# Nanobody mutations at a helix-and-loop surface of acylphosphatase

The nanobody covers a patch of acylphosphatase where a helix, exposing a tyrosine, two methionines and a glutamine, lies beside two loops of mostly small residues. Two arginines on nearby strands add positive charge to this largely nonpolar surface.

Target sequence: MEKLRMNVQGRVQGVGFRYMTKMVADQLGVTGSVRNEDDGSVSITAIAPEDIMETFIKKIKDSPSPAGRVTYVDIQEDPLLEETEQFKVIQ

Starting nanobody: QWQLVESGGGLVQAGGSLRLSCTASGFISSIDGIGWYRQTAGNEREWVAFIFRDGILVYADSVKGRFTISRDNAKNTVYLQMNSLKPEDTAVYYCAAHRVSERGGSWGQGTPVTVSS

Co-folded model of the target and the binder:
Amino acid sequence: MEKLRMNVQGRVQGVGFRYMTKMVADQLGVTGSVRNEDDGSVSITAIAPEDIMETFIKKIKDSPSPAGRVTYVDIQEDPLLEETEQFKVIQ
Amino acid sequence: QWQLVESGGGLVQAGGSLRLSCTASGFISSIDGIGWYRQTAGNEREWVAFIFRDGILVYADSVKGRFTISRDNAKNTVYLQMNSLKPEDTAVYYCAAHRVSERGGSWGQGTPVTVSS
């Protein structure tokens, strides 16, 4: 199981990005969360097996929202993330 | 590829109502999310409302309480009921569909909505 925090930059707020991210996560079996940040970025926490996580990251970089555009994704491991049973949209 | 056709746009006075329709050429029940975006001149498209496969309905804050999205699987159609329209709702409204298994999304051609003061 990989445990990652991601900060997604680009045109990612006001375009349905968080909700489409949840749909991708639910389809793949990724748990965690997604939220808007005050600086216009989106933060994601994700827990999944390595192969599923790789697929998830690729889908995020391609923007799950057809109106969105991802310009940069910062990815960091966070082994302290608590496991959850689902992927949640926060706020 | 999905083909999406929007209709129902037009000119309406502030406070009025319009109902937009989006008919899909494929099976709407196989779509993970379908809904509406809008675009004003000189701006990028903004999200309006979506209905997801699990029945969850999501609205942008600017339209909550005024717009209602619904779907009719038998007619392969999604509707956007727009009430209490304001001049800032003036835009070209686009239907969009998304499947997790496919790259990108499909867009309609857009239907113009003009709300006069």

On the target, the helix carries Tyr19, Met20, Met23 and Gln27, the loops carry Gly14 to Gly16 and Ser65 to Ala67, and the strands carry Arg11 and Arg69. Numbering is sequential along each chain and follows no antibody scheme. All structures here are modeled, and every binding outcome is a prediction, not a measurement.

## Trial 1: Phe52→Leu/Gly105→Ala

Against the target, this variant is predicted to perform better than the starting design, which has no reliable binding pose. Leu52 in CDR2 now grazes target Met23, and Ala105 in CDR3 rests against target Pro66. The added methyl may suit proline's nonpolar ring, but neither mutation can be credited alone. Both carry forward.

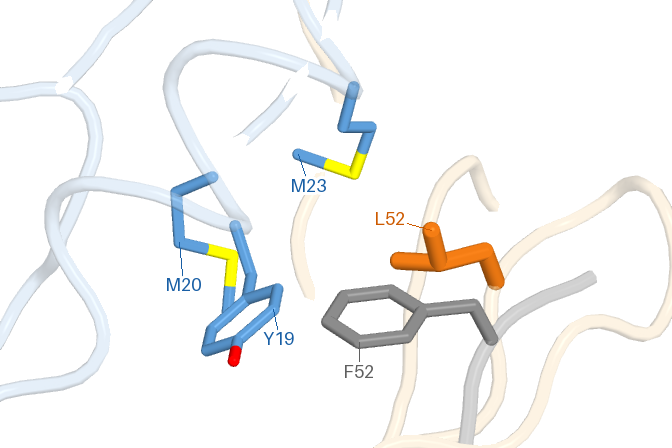
Phe52→Leu near target Tyr19, Met20 and Met23, with the old side chain gray, the new one orange and target residues blue. The close-ups each come from a single predicted structure, whose polar contacts are dashed; the text counts only contacts that most of the models share.

## Trial 2: Val100→Tyr/Ala105→Gly

After these mutations, the binder is expected to hold the target more loosely than the best design so far. Val100 in CDR3 lies against target Met23, Val24 and Gln27 and makes a backbone hydrogen bond to Lys59, whereas the variant cannot be placed reliably. Tyrosine may crowd the helix, and glycine removes the methyl that meets target Pro66.

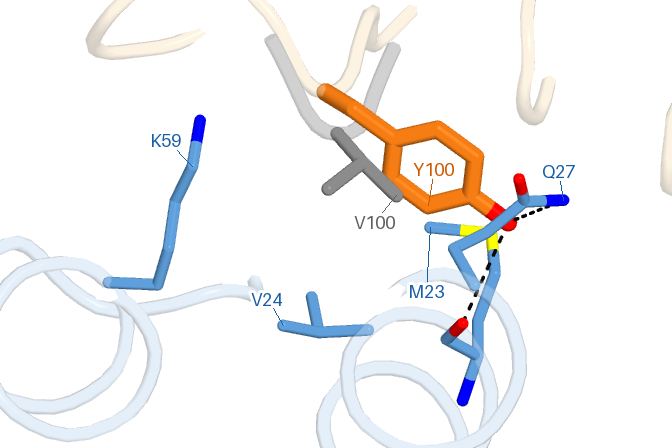
Val100→Tyr with target Met23, Val24, Gln27 and Lys59.

## Trial 3: Asp32→Ile/Arg53→Ser

Predicted affinity goes down with this pair. Beforehand, Asp32 in CDR1 contacts target Met23 and Arg53 in CDR2 brushes target Gln27; afterward, the pose is uncertain. Losing two charged side chains may suit the polar end of this patch poorly.

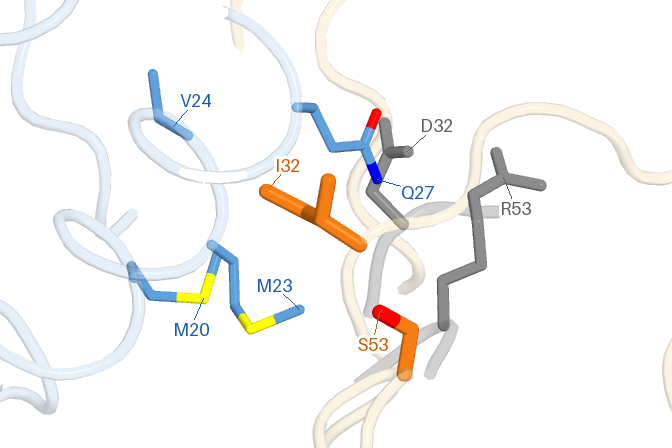
Asp32→Ile/Arg53→Ser with target Met20, Met23, Val24 and Gln27.

## Trial 4: Asp32→Met/Val58→Leu

These mutations are predicted to weaken binding greatly. Asp32 sits against target Met23, and Val58 in CDR2 against target Tyr19, but their replacements yield no dependable pose. Both new side chains are longer and may fit poorly despite having nonpolar neighbors.

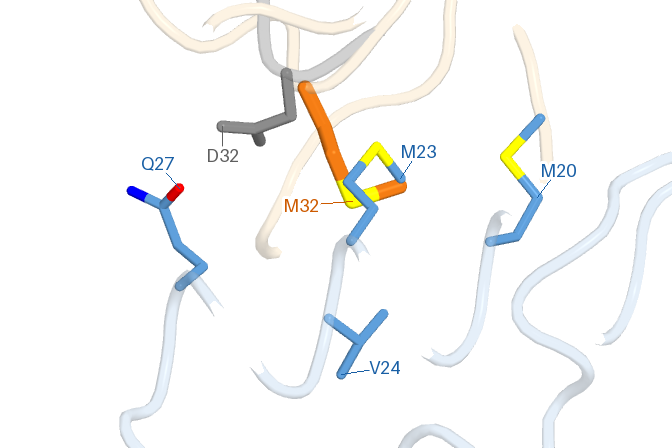
Asp32→Met, laid onto the earlier pose, with target Met20, Met23, Val24 and Gln27.

## Trial 5: Leu57→Thr/Val100→Arg

With this pair in place, modeled binding is weaker than for the best design so far. Leu57 in CDR2 has no consistent target contact to lose, while Val100 rests on the helix. Arginine there could bring positive charge near target Lys59, although the variant's pose is too uncertain to confirm this.

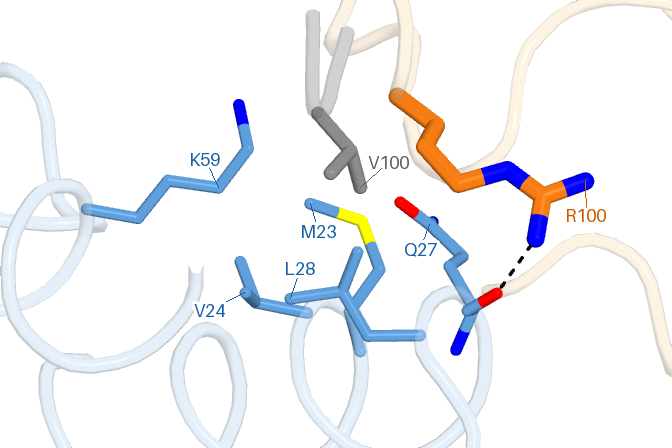
Val100→Arg with target Met23, Val24, Gln27, Leu28 and Lys59.

## Trial 6: Gly104→Leu

Following Gly104→Leu, the complex is predicted to be about as stable as with the best design so far. Neither residue at this CDR3 position keeps a steady contact with the target, which probably explains why the extra bulk matters little. Gly104 stays.

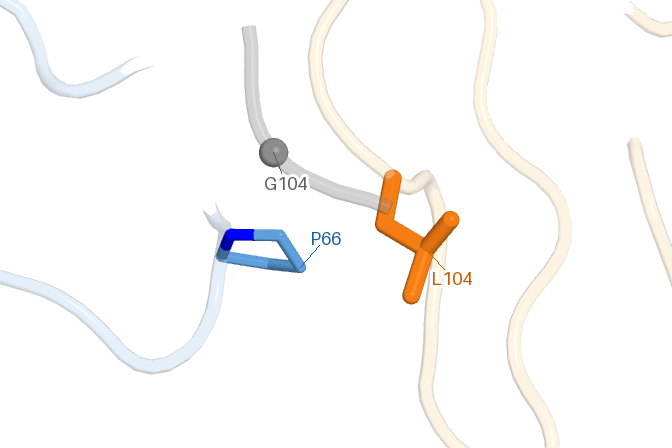
Gly104→Leu near target Pro66, with the old binder laid onto the new pose.

## Trial 7: Leu52→Trp/Val100→Thr

This variant is predicted to perform far worse than the best design so far. Leu52's light touch on target Met23 and Val100's helix contacts give way to an unresolved pose. Tryptophan may be too large, and threonine puts a hydroxyl where valine offers a methyl.

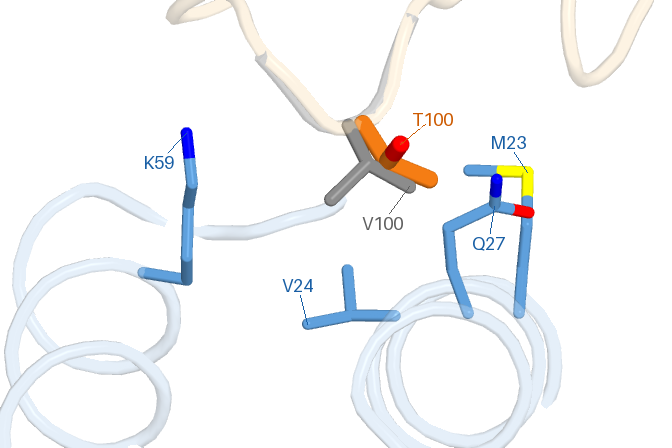
Val100→Thr, laid onto the earlier pose, with target Met23, Val24, Gln27 and Lys59.

## Trial 8: Asp32→Asn/Val58→Leu

After these mutations, the binder's predicted hold is far looser. No reliable pose remains to show the former contacts with target Met23 and Tyr19. Asparagine keeps aspartate's size, so suspicion falls on Val58→Leu, shared with trial 4, though the lost charge could also matter.

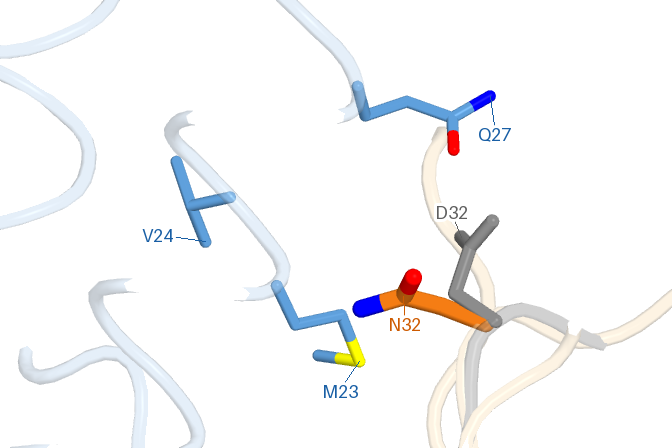
Asp32→Asn, laid onto the earlier pose, with target Met23, Val24 and Gln27.

## Trial 9: Gly33→Trp

Predicted affinity goes up with Gly33→Trp. Glycine at this CDR1 position only skims target Met23, whereas tryptophan presses against Met20, Met23 and Pro66. Its broad ring plausibly fills the space between helix and loop.

Elsewhere, binder Trp47 gains contact with target Gly14, while binder Val100 loses its packing against Met23, Val24 and Gln27. The trade appears worthwhile, and Trp33 joins Leu52 and Ala105 in the best design so far.

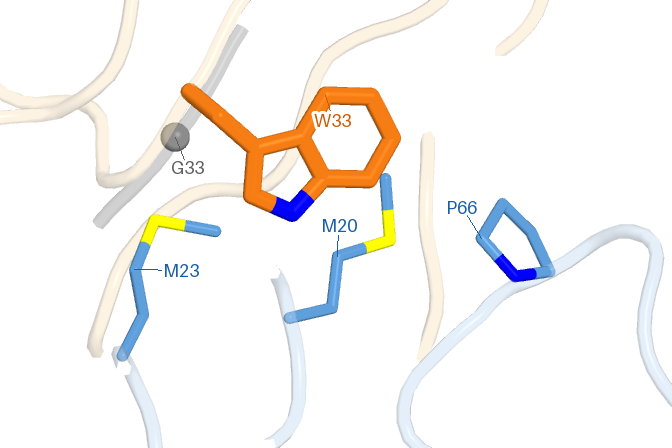
Gly33→Trp with target Met20, Met23 and Pro66.

## Trial 10: Asp32→Glu/Leu52→Asn

The computation predicts much weaker binding for this pair. In the best design so far, Asp32 now just grazes target Met23 and Gln27, while Leu52 sits against Met23. The variant has no trustworthy pose; a polar amide is probably a poor substitute for leucine beside methionine.

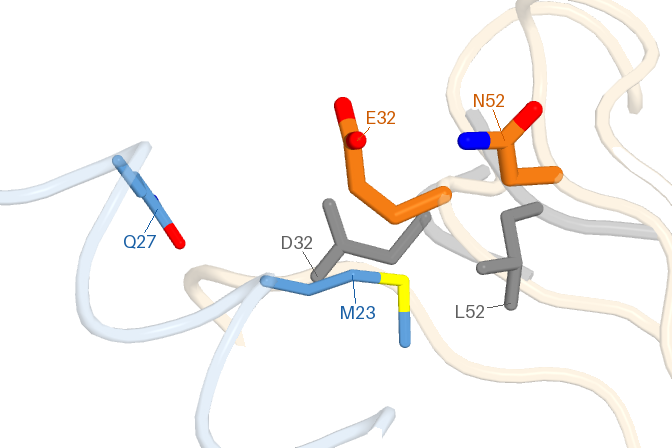
Asp32→Glu/Leu52→Asn, laid onto the earlier pose, with target Met23 and Gln27.

## Trial 11: Asp32→Ile/Ala105→Leu

With these mutations in place, computed binding is far weaker. Asp32 touches the helix lightly and Ala105 meets target Pro66, but the variant cannot be positioned with confidence. Leucine may overfill a space suited to a methyl, and isoleucine removes a charge near target Gln27.

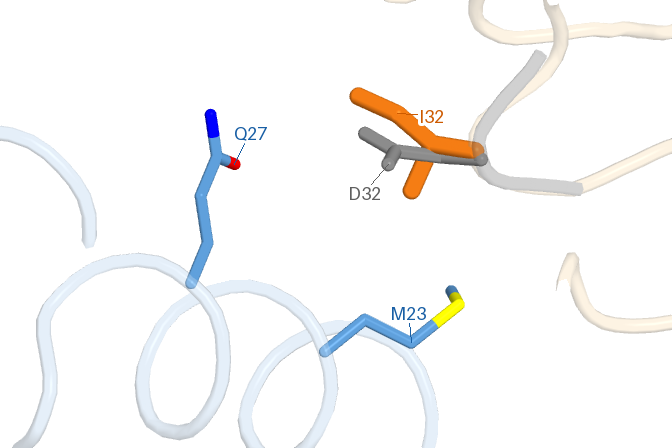
Asp32→Ile, laid onto the earlier pose, with target Met23 and Gln27.

## Trial 12: Asp32→Lys/Leu52→Gly

Following this pair, the complex is predicted to be far less stable. Glycine removes the side chain that rests on target Met23, and lysine reverses the charge beside Met23 and Gln27. Either could explain the lack of a settled pose.

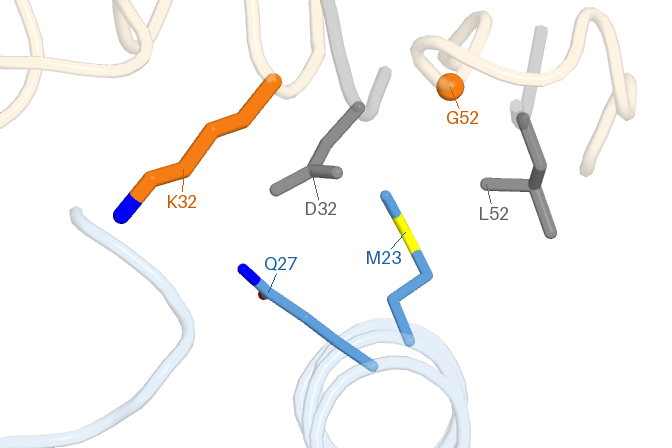
Asp32→Lys/Leu52→Gly with target Met23 and Gln27.

## Trial 13: Leu52→Phe/Ile56→Thr

Against the target, this variant is predicted to perform far better than the best design so far. Leu52 reaches only target Met23, while phenylalanine spans Tyr19, Met20 and Met23. Position 56 in CDR2 has no lasting target contact before or after, so the ring is the likelier cause, though it is not tested alone.

The starting design also has Phe52, suggesting that its value depends on other binder residues, perhaps Trp33 or Ala105. Both mutations carry forward.

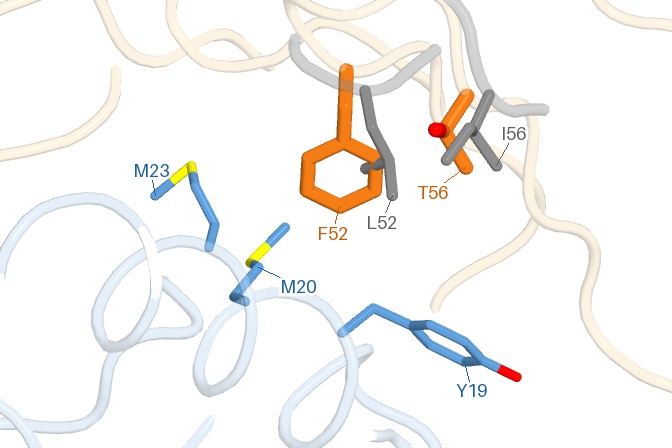
Leu52→Phe/Ile56→Thr with target Tyr19, Met20 and Met23.

## Trial 14: Asp32→Phe/Val58→Glu

After these mutations, the binder is expected to hold the target far more loosely. Asp32 now lies against target Met23 and hydrogen-bonds to Gln27; phenylalanine touches both but cannot make that bond. Glu58 still meets target Tyr19, possibly at the cost of partly burying a charge. Binder Phe50 gains contact with target Gly16, while binder Phe52 loses Met20.

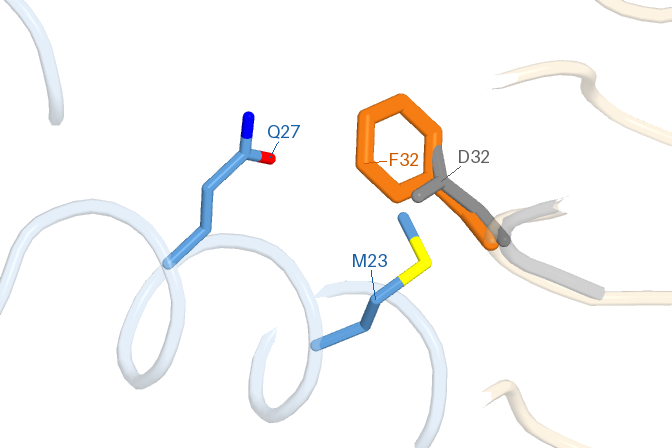
Asp32→Phe with target Met23 and Gln27.

## Trial 15: Phe52→Met/Val58→Tyr

Predicted affinity drops with this pair. Met52 keeps target Met23 but gives up Tyr19 and Met20, while Tyr58 contacts Tyr19 as valine does. A flexible chain seems to cover the helix less well than a ring, although tyrosine's bulk may contribute.

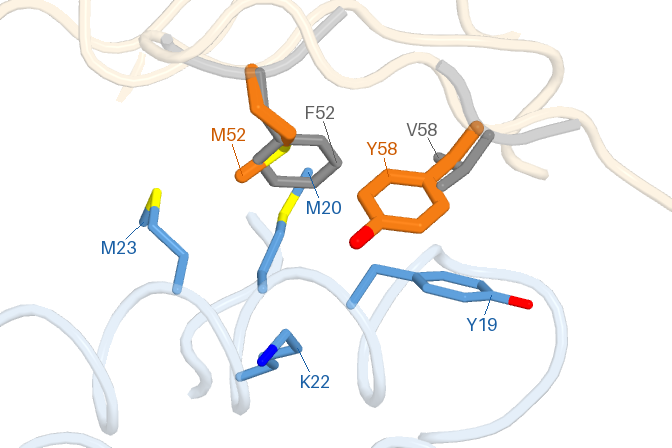
Phe52→Met/Val58→Tyr with target Tyr19, Met20, Lys22 and Met23.

## Trial 16: Val58→Leu

Val58→Leu alone is predicted to weaken binding greatly. Leucine still rests on target Tyr19, and binder Trp107 gains contact with Ala67, but binder Phe52 loses both Tyr19 and Met20. The longer side chain may disturb that ring's fit. The same mutation could account for trials 4 and 8, although those have Leu52.

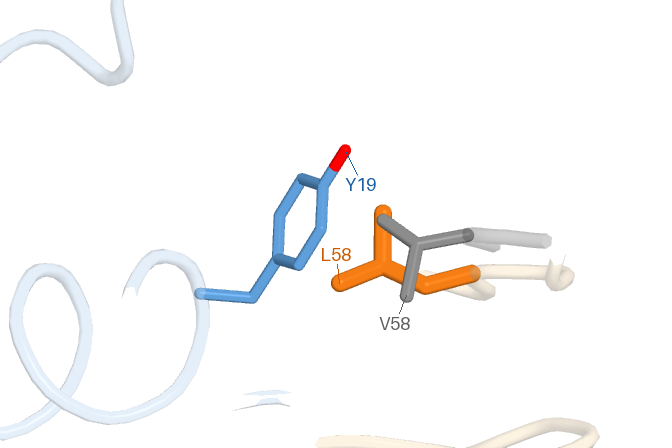
Val58→Leu with target Tyr19.

## The best design and what the target wants

The best design overall comes from trial 13. It differs from the start by Gly33→Trp/Ile56→Thr/Gly105→Ala and is predicted to bind far better, with a confidently modeled interface.

Final nanobody: QWQLVESGGGLVQAGGSLRLSCTASGFISSIDWIGWYRQTAGNEREWVAFIFRDGTLVYADSVKGRFTISRDNAKNTVYLQMNSLKPEDTAVYYCAAHRVSERGASWGQGTPVTVSS

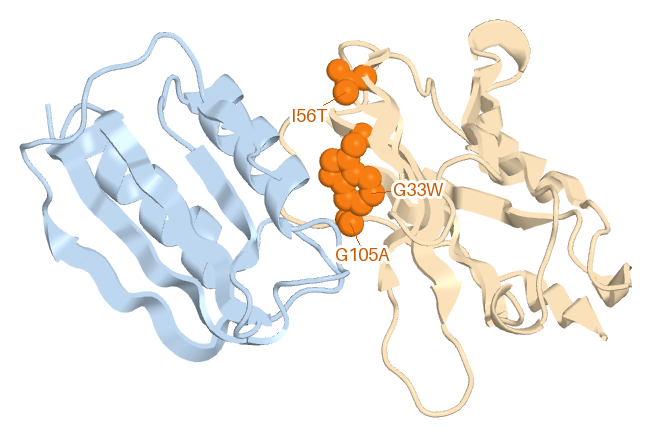
The final complex, with the target pale blue, the binder pale orange and side chains that differ from the start as orange spheres.

The predictions favor aromatic coverage of the target's helix. Binder Trp33 bridges Met20 and Met23 to Pro66, Phe52 spans Tyr19, Met20 and Met23, and Phe50 adds contact with Met20. Around these rings they favor compact binder residues: Val58 on Tyr19, Ala105 on Pro66, and Asp32 with its hydrogen bond to Gln27. The evidence is most direct for Trp33 and Val58, since positions 32, 52 and 105 change only in pairs.

The nanobody framework, untested by mutation, covers the target's loops and strands. Tyr37 hydrogen-bonds to Ser65 and the Val15 backbone, Trp47 lies across Gly14 to Gly16 and Tyr19, and Trp107 meets Pro66. Glu44 forms salt bridges with Arg11 and Arg69, and Arg45 adds a backbone hydrogen bond to Arg11.

The predictions argue most clearly against leucine at binder position 58. More tentatively, they disfavor other long side chains there, replacing Asp32, small or polar residues at 52, and either glycine or leucine at 105. Size alone is a poor guide, as the variant with tryptophan at 52 also fares badly.